The target is an RNA polymerase sigma-70 region 2 domain-containing protein from Synechococcales.

Target sequence: MNAQQRAFACRHLGLAHQQAQRFAHRWAMPVEELIGPAYEGLCKGAIGFDASRGHRPSSYLVAKVKGELLHHLRDTGFALRISHSLRELWIRSRKPRALGLSDAEIAAQLRVPLPTWLECRRACGQRPAPLPEA

Starting minibinder sequence: SEDLDDLLNFIDKNPKVPQEDFLKFFKLFAENKENREKYAKKFGKILKSKGVSKEQIKEGKKLLEDFLKSQENLSDKEKEEIYNILERHFLN

Predicted structure:
């Protein structure tokens, strides 16, 4: 990547940050995991951008950032693994929840750490539950 | 939906459609009430163009059933509507 391409990418860092935060919210991921892939997409966009084609820079760069974030999600399988694991835990918790056990008692009975159970309850038990911003 | 458009374009550009892509599609599809017939048809066309096997479709159907069971915010009527739309276009 040459000096002009680096400067171009640096001028548009906000696009990468914005998309990383949006994906973190949408897919329940730590934004810290997404910043690197978002920057990679921005850099790939800065290398590939051709002003002579008449495209707006921001639209092209956002598309490259989004594409790299989707590749990262696919490579890690994070959304599928998290959703499946929490859903299974929620189903297993049905009987202790019906019996009125406390969160600590449910976590102990299911043999999971209390923070893991609280995450499950937040994700599966509240509707609709917005994800926290990072 | 911008998120659905982005996901479907991504899936279309890749040679394989793993189960992760079905799950991501189901999550966004259930959240977007507009143009469901359009998006179901588009996903079905992408799957057909990639030669997705009958085994993969069967696995996707089971994944949809499990996904809908986990959706406590959706009424039974809405779950049935989602299932029927997707079945018409690519899960049968």

All structures and binding effects here are computed estimates that experiments would have to confirm.

Does the binder bind better with its Glu20 changed to Phe? No, predicted binding is far worse, so the starting sequence remains the working design, the best so far and the base for the next variant. Glu20, on the binder's second helix, rests against the target's Gly77 and Leu80. With Phe there is no reliable bound structure, perhaps because a rigid ring fits poorly where a flexible polar chain sat.

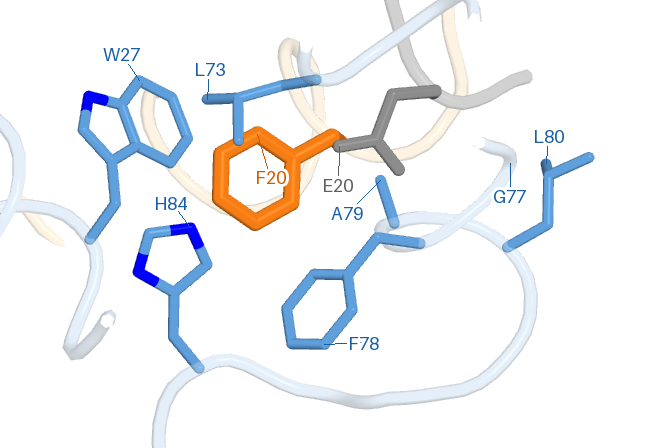
Binder Glu20 to Phe, with the old side chain gray, the new one orange and target residues, including Gly77 and Leu80, blue. The close-ups each come from a single predicted structure, whose polar contacts are dashed; the discussion ignores those that don't recur across predictions.

Is changing the binder's Asp6 to Asn and Lys24 to Glu bad news for binding? Yes, predicted binding suffers badly. Asp6, on the first helix, forms a salt bridge with the target's Lys66, while Lys24, on the second, lies against the target's Trp27 and Leu73. The variant cannot be placed with confidence. Neutralizing Asp6 or putting an acid beside those hydrophobic residues could each be responsible.

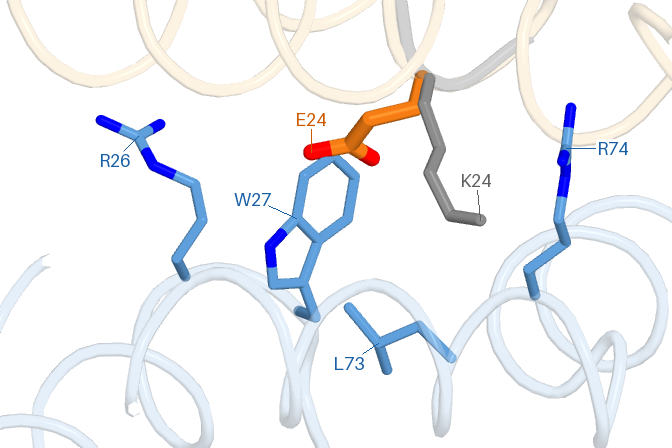
Binder Lys24 to Glu, with target Trp27, Leu73 and Arg74.

In what direction, if any, would Asp6 to Tyr plus Ser70 to Asp in the binder move binding? Steeply downward, the prediction says. Tyr cannot keep the salt bridge to the target's Lys66, and binder Ser70, on the fourth helix, has no lasting target contact to lose. That makes position 6 the likelier culprit, though the changes are not separated and no dependable complex emerges.

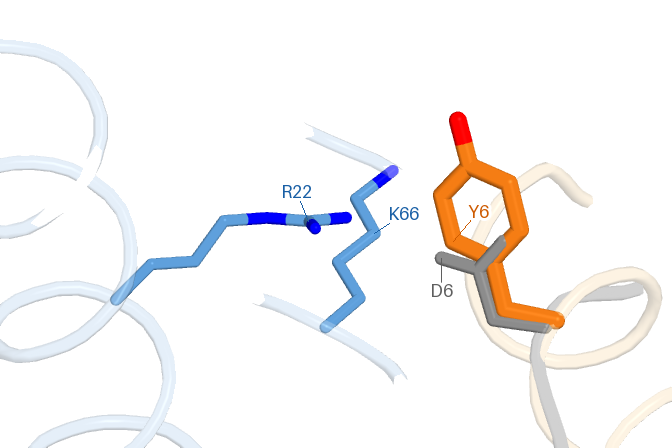
Binder Asp6 to Tyr, with target Arg22 and Lys66.

Suppose the binder's Asn73 changes to Asp. Would that be an upgrade? No, it is predicted to be more of a wash, and the working design stays. Neither residue makes consistent contact from this loop, so the added charge apparently has no steady partner on the target.

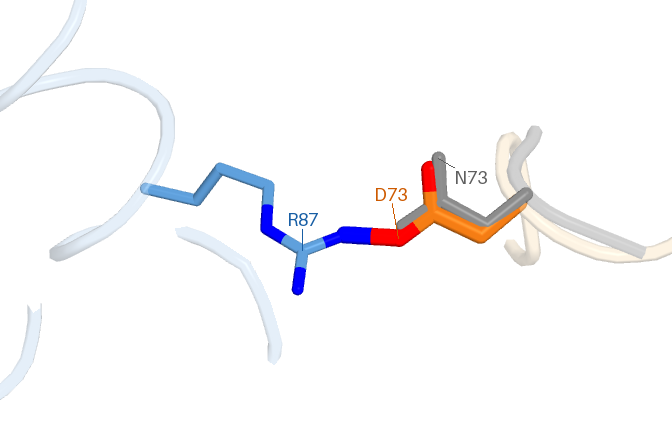
Binder Asn73 to Asp, with target Arg87.

If we change the binder's Asp66 to Trp, does it hold onto the target any differently? Yes, its predicted hold weakens. Asp66 sits on the fourth helix without a stable target contact, and the Trp variant's placement is uncertain, so the contacts do not explain the loss.

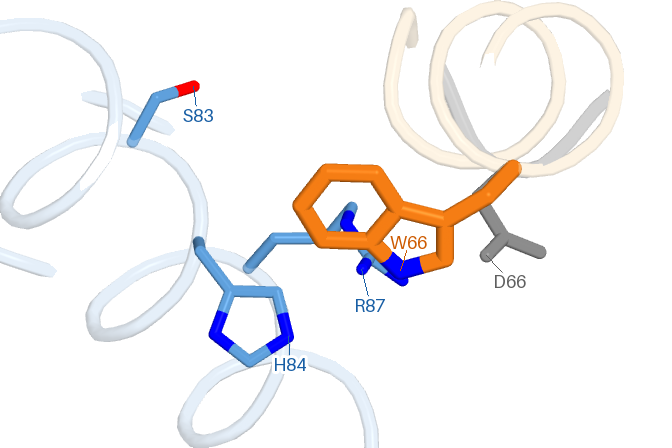
Binder Asp66 to Trp, with target Ser83, His84 and Arg87.

Would changing its Asp3 to Pro hurt the binder's grip? Yes, it is expected to weaken binding greatly. Asp3, early in the first helix, forms salt bridges with the target's Arg22 and Arg26, while the variant has no convincing bound arrangement. Proline removes the charge and constrains the backbone, and either effect could matter.

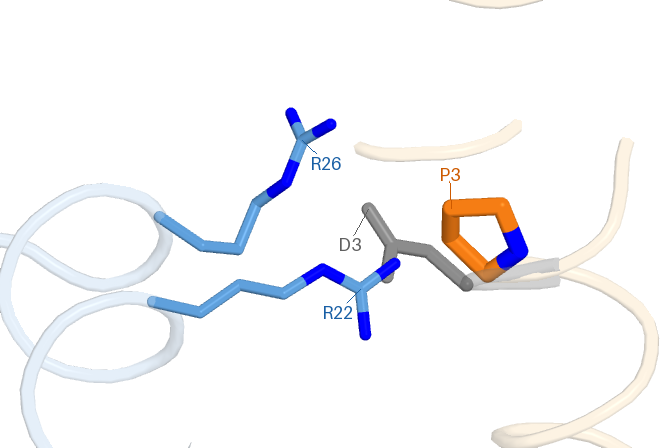
Binder Asp3 to Pro, with target Arg22 and Arg26.

Does the binder do better with its Glu20 changed to Thr and Lys27 to Tyr? No, computed binding is much worse. On the second helix, Glu20 meets the target's Gly77 and Leu80, and Lys27 just grazes the target's Trp27 and Ala79. Short, branched Thr may lack reach, or Tyr may crowd the site, but there is no trustworthy structure to decide between them.

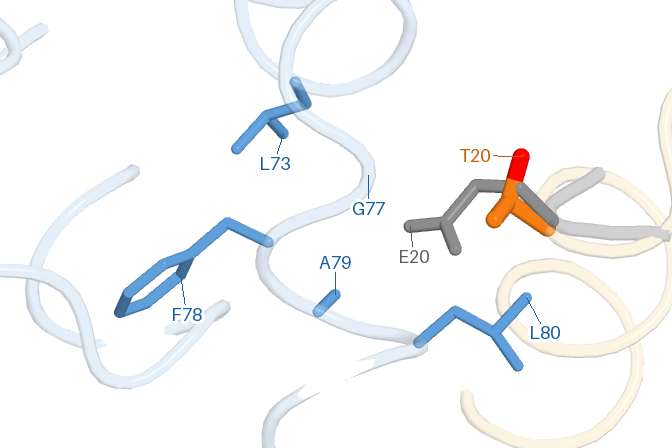
Binder Glu20 to Thr, with target Gly77, Ala79 and Leu80.

Is it bad news to change the binder's Glu20 to Gln and Lys24 to Met? No, good news: predicted binding rises sharply, and both changes enter the working design. Gln20 keeps the contact with the target's Gly77 and trades Leu80 for Arg74. Met24 keeps the target's Trp27 and Leu73 and also reaches Arg74. The binder shifts, and its Lys16 loses a backbone hydrogen bond to that arginine.

Met plausibly suits this spot because it is flexible like Lys but brings no positive charge to a hydrophobic patch bordered by arginine. Because the changes arrive together, however, the credit belongs to the pair.

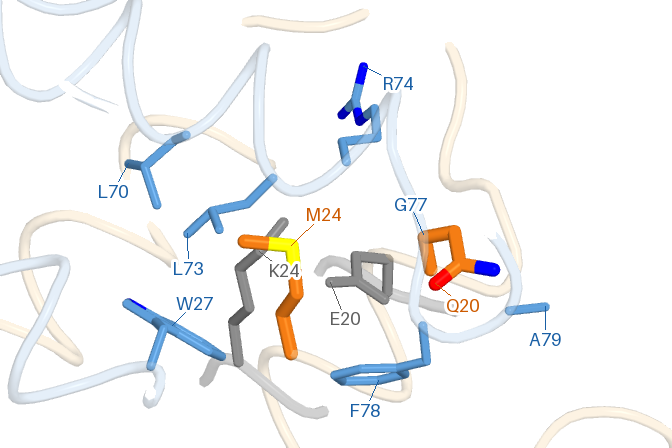
Binder Glu20 to Gln and Lys24 to Met, with target Trp27, Leu73, Arg74 and Gly77.

Which way, if any, would the binder's Asp6 to Glu move binding? Downward, by prediction. Glu keeps both the packing and the salt bridge with the target's Lys66, so the contacts offer no clear cause. The binder does move, which may mean the longer side chain fits only at a cost to the overall seating.

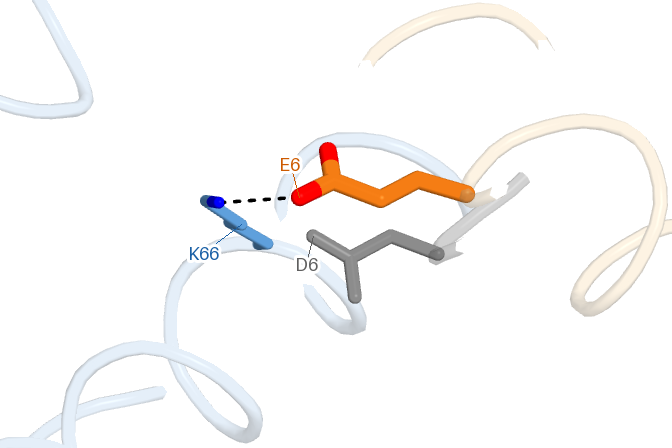
Binder Asp6 to Glu, with target Lys66.

Suppose the binder's Asp3 changes to Glu. Is that an upgrade? No, computed binding is about level, and Asp3 stays. Glu holds onto the target's Arg26 but loses the salt bridge to Arg22, while the binder resettles and its Gln20 meets the target's Ala79. An acid paired with Arg26 may be enough here.

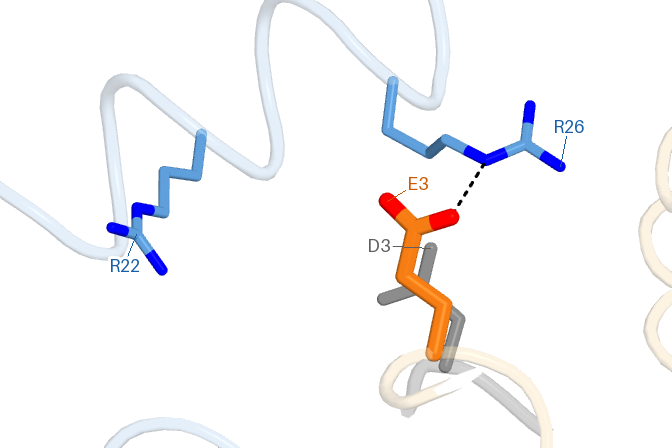
Binder Asp3 to Glu, with target Arg22 and Arg26.

If we change its Asp3 to Thr and Ser70 to Val, does the binder hold on any differently? Yes, it is predicted to lose much of its hold, with no well-defined place on the target. Thr cannot replace the salt bridges to the target's Arg22 and Arg26, whereas binder Ser70 has no regular partner there. Losing the acid would fit the other results at position 3, though Val70 may contribute.

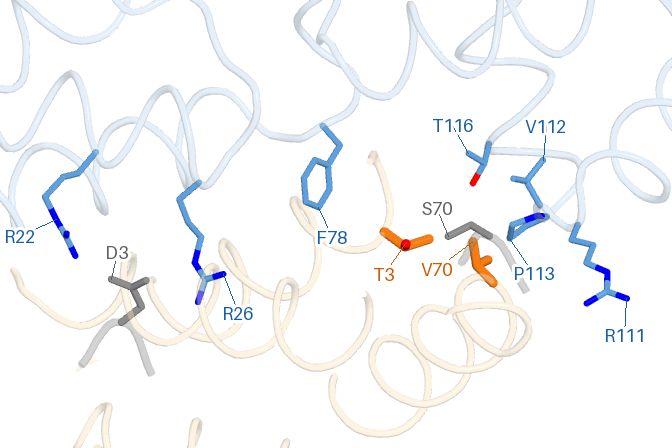
Binder Asp3 to Thr and Ser70 to Val, with target residues including Arg22, Arg26 and Phe78.

Would Met24 to Val plus Asp66 to Phe in the binder hurt its grip? Yes, modelled binding weakens severely, and the bound arrangement becomes uncertain. Val may be too short to span the target's Trp27, Leu73 and Arg74 as Met does. Binder Asp66 makes no persistent contact, but an aromatic residue there has already fared poorly alone, so both changes are suspects.

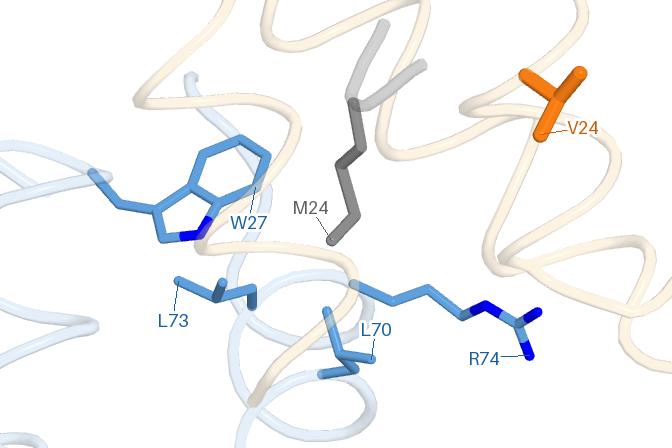
Binder Met24 to Val, with target Trp27, Leu73 and Arg74.

Does the binder bind better with its Asn14 changed to Ser? Yes, predicted binding is better, and Ser14 joins the working design. Before this change, Asn14, in the loop after the first helix, simply leans on the target's Arg74. Ser makes a hydrogen bond to it instead, suggesting that the small hydroxyl is better placed to meet the arginine. The gain comes even though binder Gln20 loses touch with the target's Gly77.

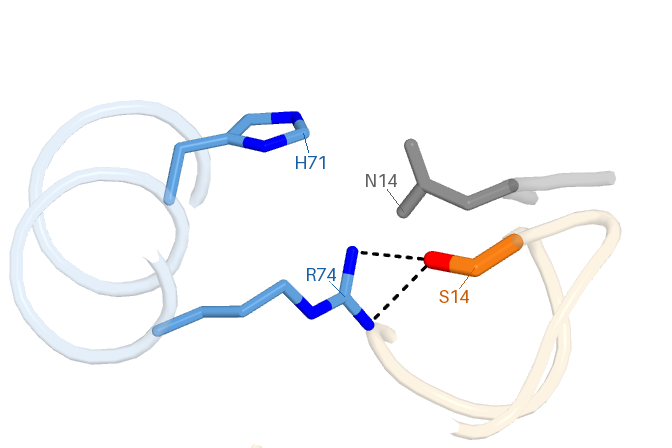
Binder Asn14 to Ser, with target His71 and Arg74.

Do Leu28 to Phe and Ser70 to Glu in the binder spell bad news? Yes, computed binding suffers heavily. Leu28, on the second helix, nestles against the target's Arg26 and Trp27, but Phe keeps only Arg26 and the binder shifts. Position 70 has no sustained contact before or after. Lost packing on Trp27 is a reasonable explanation, although neither change is tested alone.

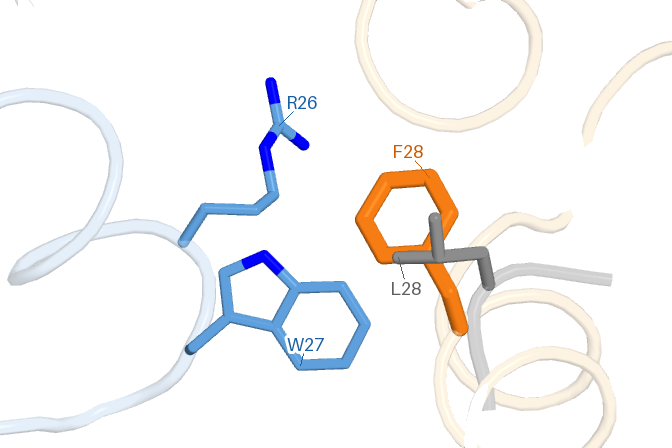
Binder Leu28 to Phe, with target Arg26 and Trp27.

In what direction, if any, would the binder's Ile11 to Val move binding? In neither: the prediction stays about put, and Ile11 is kept. Both side chains only brush the target's Arg74 from the first helix. The binder repositions and its Met24 loses contact with Arg74, at no evident cost.

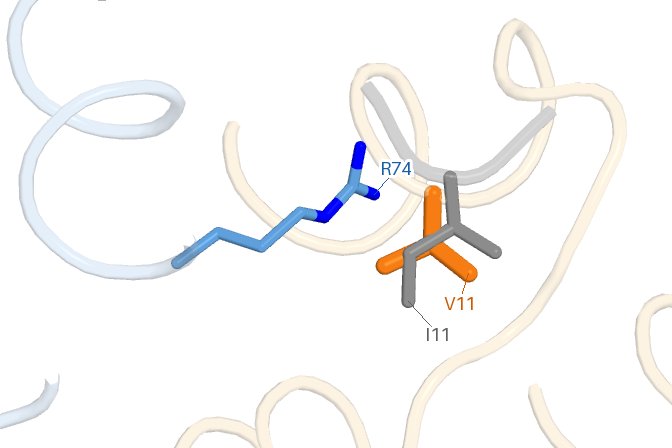
Binder Ile11 to Val, with target Arg74.

Suppose the binder's Met24 changes to Ile. Would that be an upgrade? No, a predicted downgrade. Ile still meets the target's Trp27 and Leu73 but not Arg74. The previous variant loses that same contact harmlessly, so the cause may lie more in how a stiff, branched side chain fits the patch.

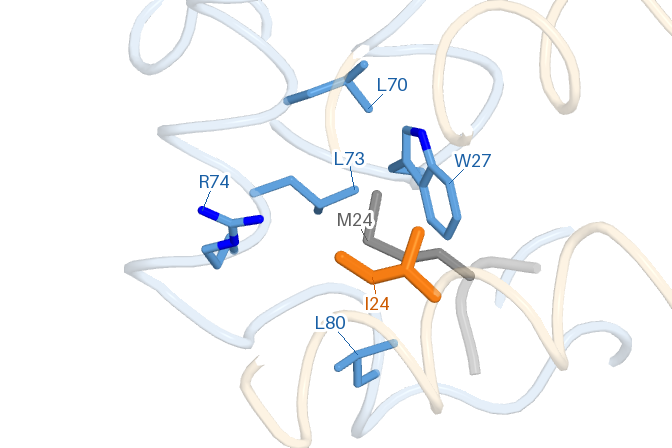
Binder Met24 to Ile, with target Trp27, Leu73 and Arg74.

If we change its Met24 to Glu, does the binder hold on any differently? Yes, its modelled hold loosens. Glu keeps the target's Trp27 and Leu73 and exchanges Arg74 for Leu80, while binder Gln20 regains the target's Gly77. The side chain still finds neighbors, but holding a charge against hydrophobic ones probably costs more than those contacts return.

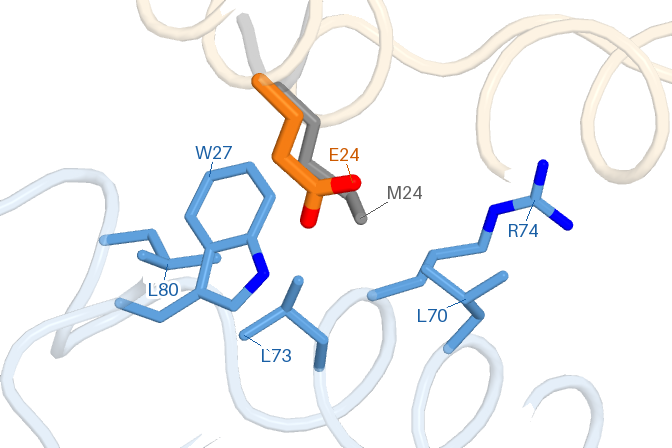
Binder Met24 to Glu, with target Trp27, Leu73, Arg74 and Leu80.

Would changing its Lys16 to Trp and Lys27 to Asn hurt the binder's grip? No, binding is expected to hold steady, and neither change is kept. In the loop, Lys16 skims the target's Arg74, while Trp finds no steady partner. Asn27 preserves Lys27's packing against the target's Trp27 and adds a hydrogen bond to the backbone of target Leu80.

The binder also rearranges around Arg74: its Pro15 gains a backbone hydrogen bond, Val17 gains packing, Gln20 hydrogen bonds to the arginine's backbone, and Pro18 loses contact. New contacts need not add up to better predicted binding.

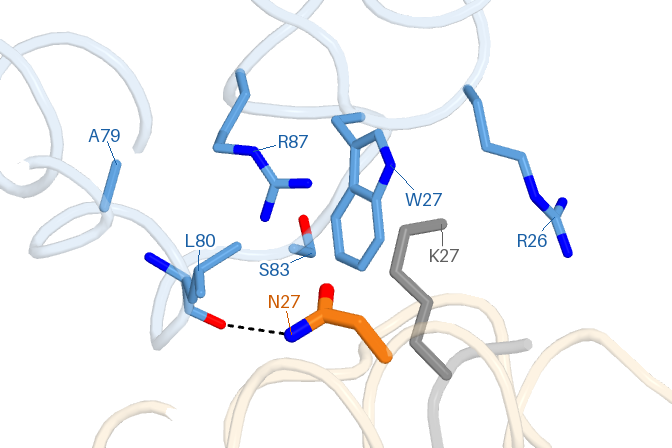
Binder Lys27 to Asn, with target Trp27, Ala79 and Leu80.

Does the binder bind better with its Leu7 changed to Arg and Leu23 to Tyr? No, the prediction is far worse, with no credible bound structure. Leu7, on the first helix, lightly touches the target's Leu70, and Leu23, on the second, sits against the target's Leu80. A positive charge near this basic surface or a bulky ring in a leucine contact could each do harm.

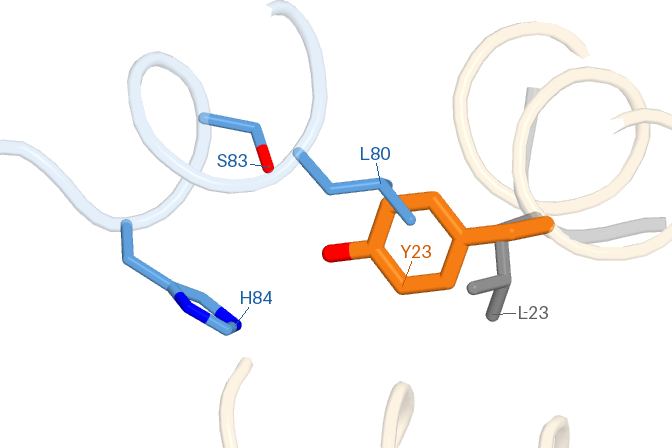
Binder Leu23 to Tyr, with target Leu80, Ser83 and His84.

The best design overall carries Asn14 to Ser, Glu20 to Gln and Lys24 to Met. It is predicted to bind far better than the start, and its interface is modelled with confidence.

Final sequence: SEDLDDLLNFIDKSPKVPQQDFLMFFKLFAENKENREKYAKKFGKILKSKGVSKEQIKEGKKLLEDFLKSQENLSDKEKEEIYNILERHFLN

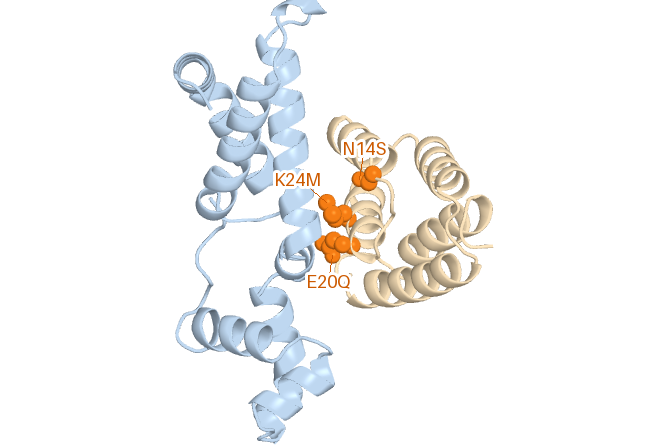
The final complex, with the target pale blue, the binder pale orange and the changed side chains Ser14, Gln20 and Met24 as orange spheres.

The predictions favor a binder that meets this target's positive charges with well-placed acids. Binder Glu2, Asp3, Asp6 and Glu31 engage the patch formed by the target's Arg22, Arg26 and Lys66. Position 3 accepts Asp or Glu, while position 6 prefers the shorter Asp. Binder Glu72 also pairs with the target's Arg92, though no variant tests its importance.

The target's Arg74 is a hub, surrounded by a hydrogen bond from binder Ser14, a salt bridge from Asp21 and packing from Phe10, Pro18 and Gln20. Nearby, the predictions favor hydrophobic side chains of suitable shape: flexible Met24 against the target's Trp27 and Leu73, Leu28 against its Arg26 and Trp27, and Leu23 against its Leu80.

They disfavor Phe at binder position 20, Ile or Glu at 24, Pro at 3, and Trp at 66, even though Asp66 makes no steady contact. Other uncharged residues at 3 or 6 and aromatic rings at 23 or 28 also look risky, although that evidence comes only from paired changes.